Side-chain swaps in a minibinder against the quinol monooxygenase YgiN

The starting design is a helical minibinder of 66 residues that lays its second and third helices against the quinol monooxygenase YgiN from Rubritalea. Every structure and binding outcome described here is predicted, and none has been measured.

Target: MHVVATIIAKPESIDLVESELKKFIAPTLKEEGCIAYDLHRDNNNPATFVFYEEWSSKDLLDKHLQSPHLTAGLAAMDGHLESVVVLELTKY

Starting design: SQEREERVIKRFAERLKKAGIGPPESKEEFREIMALLKEYMKENGFSAMLFFELYIRLRILLKALQ

The binder's third helix sets Met49, Phe52 and Ile56 on a hydrophobic surface that includes target Leu65, Leu74, Leu81, Val84 and Val86. Binder Phe30, Tyr55 and Arg59 gather around Asp78 in a target loop. Each step makes swaps in the best binder so far, called the reference, and is compared with it.

The first step, F30Y, leaves computed binding about level. In the second helix, tyrosine keeps the phenylalanine's contacts with target Ala75 and Asp78 but loses Leu74. The added hydroxyl seems to offer nothing, and Phe30 stays.

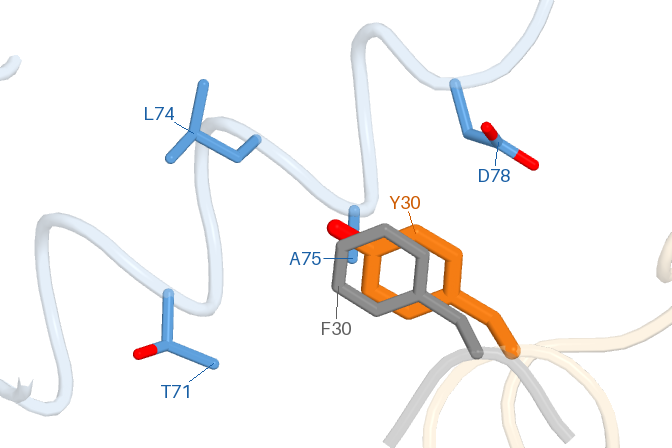
F30Y beside target Leu74, Ala75 and Asp78, with the old side chain gray, the new one orange and target residues blue. Only one of the repeated predictions is pictured each time, with dashes for its possible hydrogen bonds; a bond that most other predictions lack is treated as absent in the text.

With K38R, F52S and R59M, computed binding goes down sharply, and the binder cannot be placed reliably. Serine is too small to cover target Leu65, Leu70, Leu74 and Val84 as Phe52 does, and methionine cannot replace Arg59's salt bridge to target Asp78. Either loss could matter.

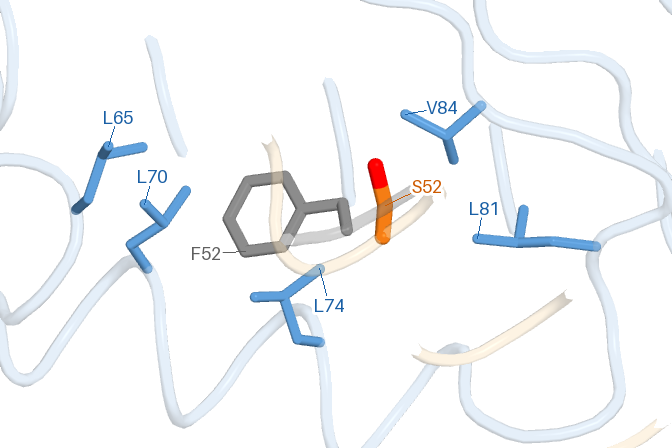
F52S, overlaid on the reference pose, among target Leu65, Leu70, Leu74 and Val84.

Computed binding goes down with F30V, M49V and F52Y. All three alter side chains that rest on hydrophobic parts of the target, so poorer packing is plausible, but the pose is too uncertain to show it.

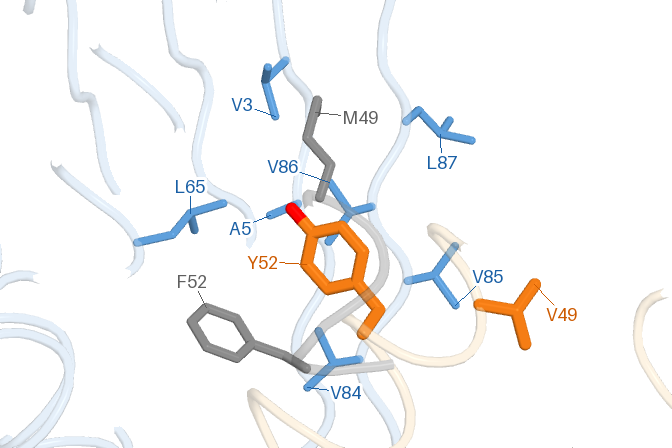
F52Y and M49V, overlaid on the reference pose, near target Val3, Leu65, Val84 and Val86.

P24H, M49W and R59H send computed binding far down, again without a dependable pose. Tryptophan may crowd the space by target Val3, Leu61 and Val86, while a short, mostly neutral histidine is a poor substitute for arginine opposite target Asp78.

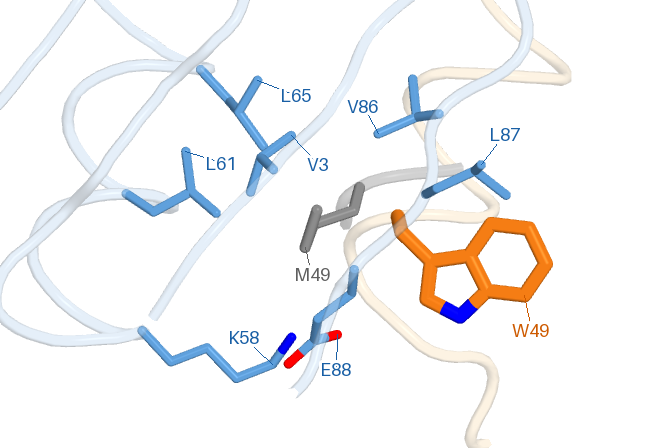
M49W, overlaid on the reference pose, near target Val3, Leu61 and Val86.

With M49S alone, computed binding goes up, and the variant becomes the reference. Serine gives up methionine's contacts with target Val3 and Leu61, keeps Val86 and forms a hydrogen bond to Glu88. Binder Ser47 gains a bond to the same glutamate. A small polar side chain appears to suit this spot, where the target's hydrophobic strand surface meets a charge.

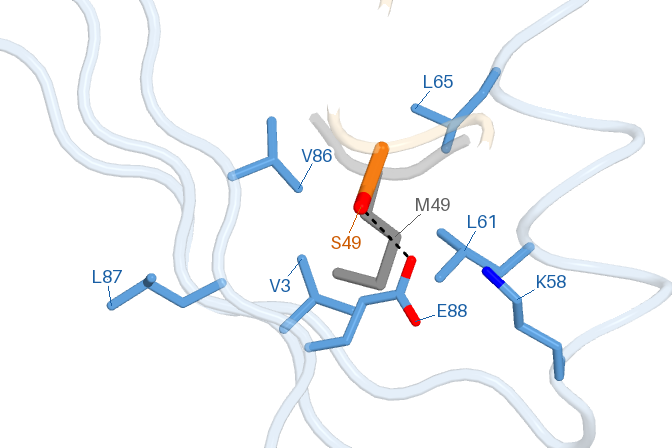
M49S with target Val3, Leu61, Val86 and Glu88.

K38M takes computed binding down. In the second helix, the lysine only brushes target Leu65, Gln66 and Thr71, and methionine grazes the first two. Such faint contacts explain little, although a polar tip may be preferable beside the glutamine.

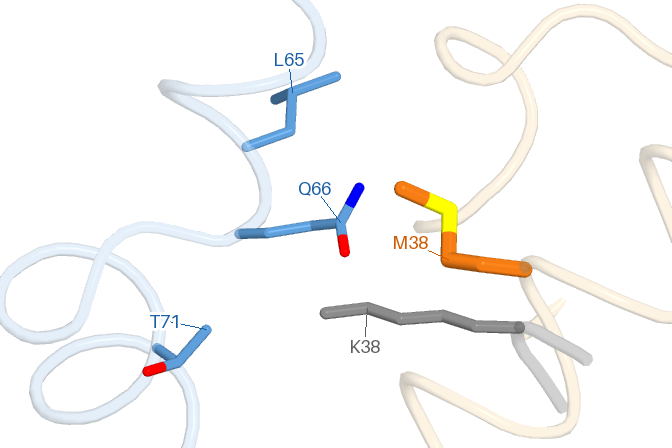
K38M beside target Leu65, Gln66 and Thr71.

Under K27E, F52I and I56P, computed binding goes down. Binder Lys27, which lay against target Ala75, becomes a negative charge near target Asp78. Ile52 keeps target Leu74 but loses Val84, and binder Phe30 loses its packing. Pro56 still reaches the target but may distort the third helix. The cost cannot be assigned to one swap.

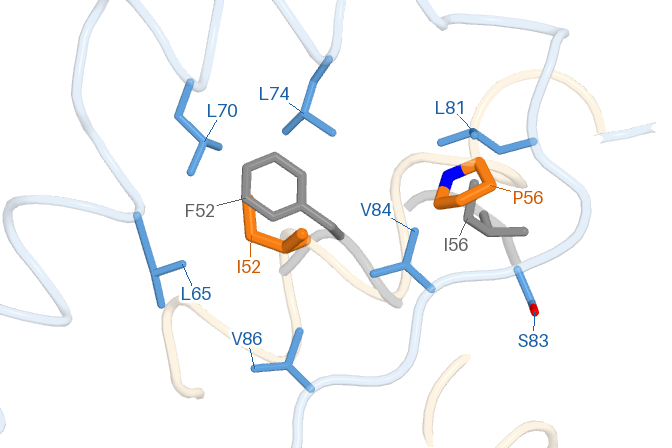
I56P and F52I near target Leu74, Leu81, Ser83 and Val84.

Combining F30R, K38L and Y55K drives computed binding down steeply. No trustworthy pose emerges, but the swaps remove both aromatic rings that lie against target Asp78, along with Tyr55's hydrogen bond. Positive charge alone seems unable to replace that fit.

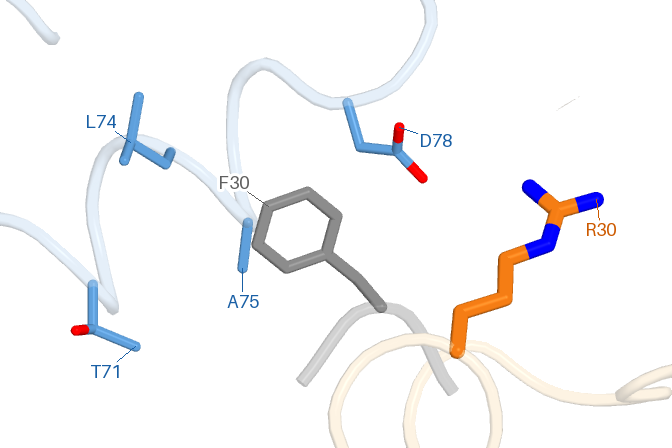
F30R near target Leu74, Ala75 and Asp78.

After R11E, computed binding is essentially unchanged, and the swap is not kept. Neither side chain makes lasting contact with the target from the first helix, which probably explains why the charge reversal is tolerated.

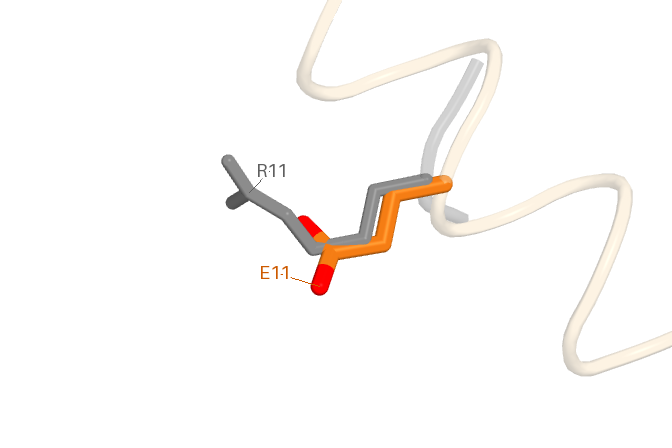
R11E, with no target residue near enough to draw.

R31K, F52V and L61V bring computed binding down. Lys31 loses the arginine's light touch on target Thr71 and Ala72, while binder position 61 stays off the interface. Val52 meets target Leu74 and Val84 as phenylalanine does, though binder Ser49 slips off target Val86. These modest shifts reveal no clear cause.

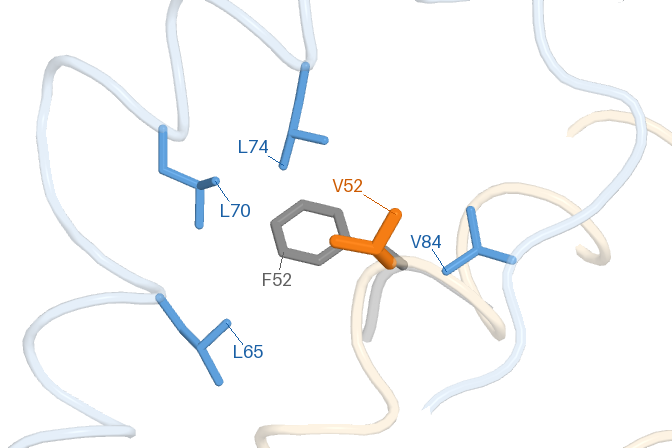
F52V among target Leu65, Leu70, Leu74 and Val84.

With L50K, F51A and F52I, computed binding goes up sharply, and all three enter the reference. Ile52 lies on target Leu65 and Leu74, where phenylalanine lay on Leu74 and Val84. Binder Ala48 also settles on target Leu65, and binder Lys38 bonds to that leucine's backbone, although Ser47 loses its hydrogen bonds to the target. Binder positions 50 and 51 make no regular target contact before or after, so they may act on how the helices sit. Since F52I also appeared in an unfavorable combination, the gain can be credited only to the set.

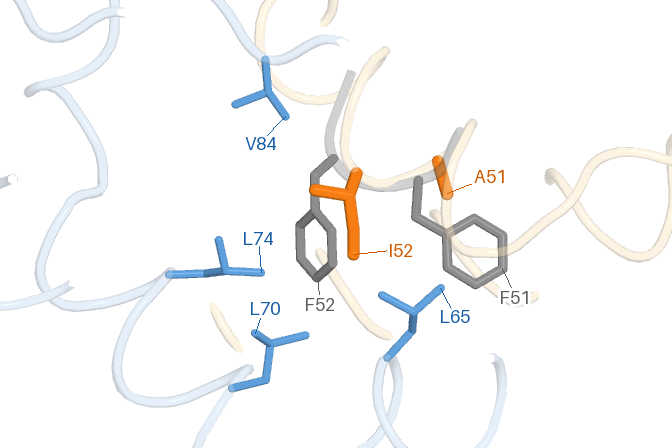
F52I and F51A with target Leu65, Leu70, Leu74 and Val84.

Computed binding goes down after I56P, R57K and L61V. Ile56 rests on target Leu81, Ser83 and Val84, whereas proline now holds none of them. The other two positions lie off the interface, making the helix-breaking proline the likeliest, though unproven, cause.

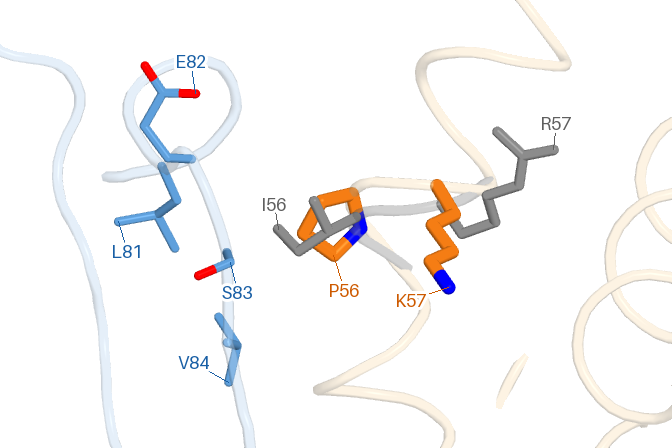
I56P and R57K near target Leu81, Ser83 and Val84.

The single swap S47K sends computed binding far down. Serine, in the loop before the third helix, only skims target Lys58 and Glu88. Lysine forms a salt bridge with that glutamate, but binder Ser49 stops packing against it. The long chain may displace its neighbor or be repelled by target Lys58, so a new salt bridge need not be a net gain.

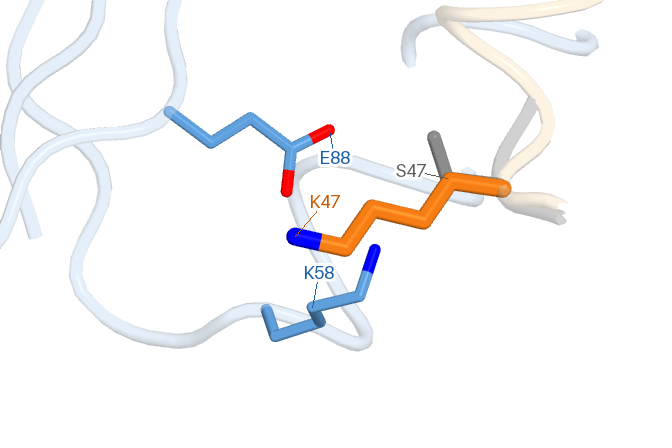
S47K with target Lys58 and Glu88.

R59N takes computed binding down by a large margin. Arginine lies along target Asp78 and Gly79 and pairs with the aspartate's charge, while the short, neutral asparagine scarcely reaches it. Made alone, this swap suggests that arginine's reach and charge matter here.

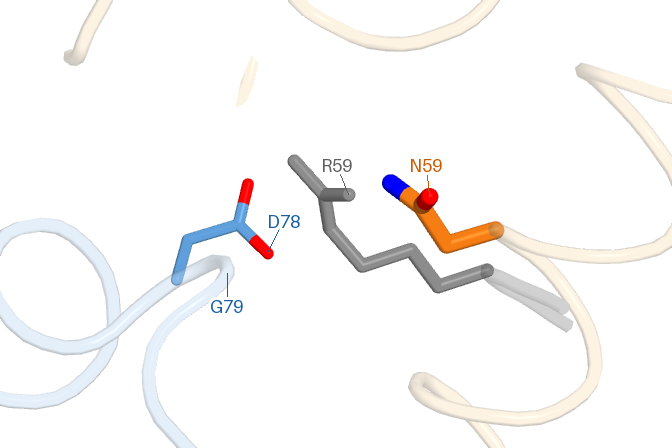
R59N beside target Asp78 and Gly79.

With S47T, E53K and R59E, computed binding goes down heavily, and the pose becomes uncertain. Glu59 would face a like charge in target Asp78, and lysine probably cannot reproduce Glu53's hydrogen bond to the backbone of target Val86.

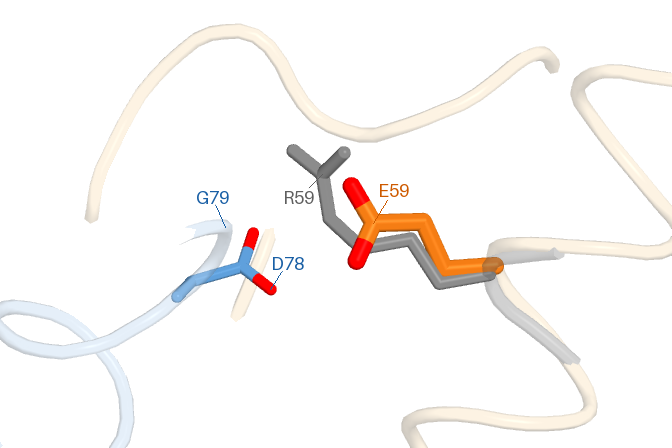
R59E, overlaid on the reference pose, beside target Asp78 and Gly79.

P23V, I33V and I60E move computed binding up, and all are carried forward. None of these positions engages the target consistently, before or after, so the contacts do not explain the gain.

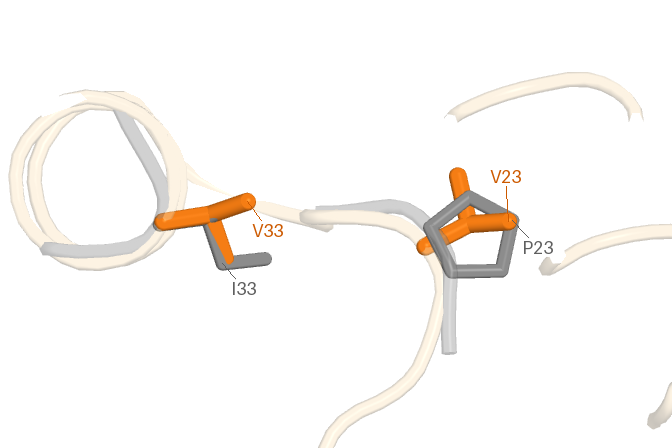
P23V and I33V, with no target residue near enough to draw.

Computed binding goes down with I9V, L37A and K38M. Methionine lies against target Leu65 and Gln66 but lacks lysine's hydrogen bond to the Leu65 backbone, and binder Ala48 and Ile52 lose that leucine. This agrees with the earlier result for K38M alone, though the two swaps outside the interface may contribute.

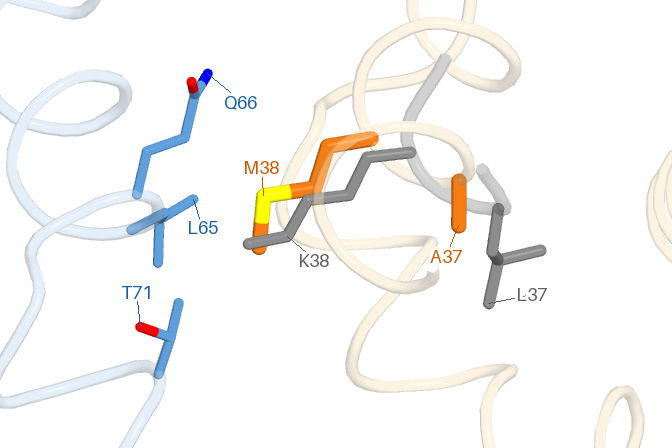
K38M and L37A with target Leu65, Gln66 and Thr71.

F30T, E53M and I56V push computed binding a long way down. Thr30 gains a hydrogen bond to target Asp78 but loses Leu74. Met53 stays on the target strand without glutamate's backbone bond, and Val56 only grazes the patch that isoleucine covered. The new bond apparently cannot offset these combined losses.

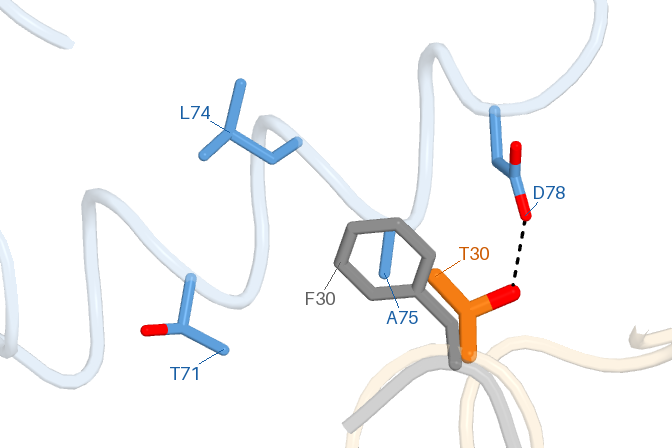
F30T near target Leu74, Ala75 and Asp78.

The best design overall carries P23V, I33V, M49S, L50K, F51A, F52I and I60E. Its computed binding is far above that of the start, and its interface is predicted with confidence.

Final design: SQEREERVIKRFAERLKKAGIGVPESKEEFREVMALLKEYMKENGFSASKAIELYIRLRELLKALQ

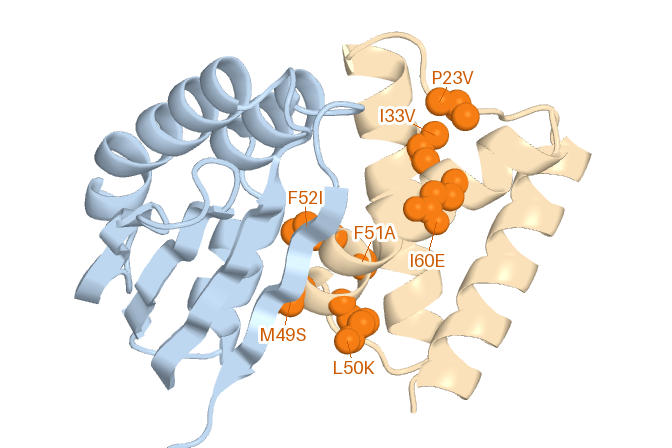
The final complex, with the target pale blue, the binder pale orange and side chains that differ from the start as orange spheres.

Against this target, the predictions favor a hydrophobic center edged by well-placed polar groups. The center uses binder Ile52 on target Leu65 and Leu74, binder Ile56 on target Leu81, Ser83 and Val84, and an aromatic ring at binder position 30 by target Ala75. At the edge, single swaps support three binder residues: Arg59 opposite target Asp78, Ser49 beside target Glu88, and Lys38 near target Leu65 and Gln66. Binder Tyr55 and Glu53 add hydrogen bonds to target Asp78 and the Val86 backbone, respectively, though both are tested only in combinations. The predictions disfavor lysine in place of the binder's small Ser47, methionine at 38 and the loss of Arg59. With less certainty, they also argue against proline at binder position 56 and negative charge near target Asp78.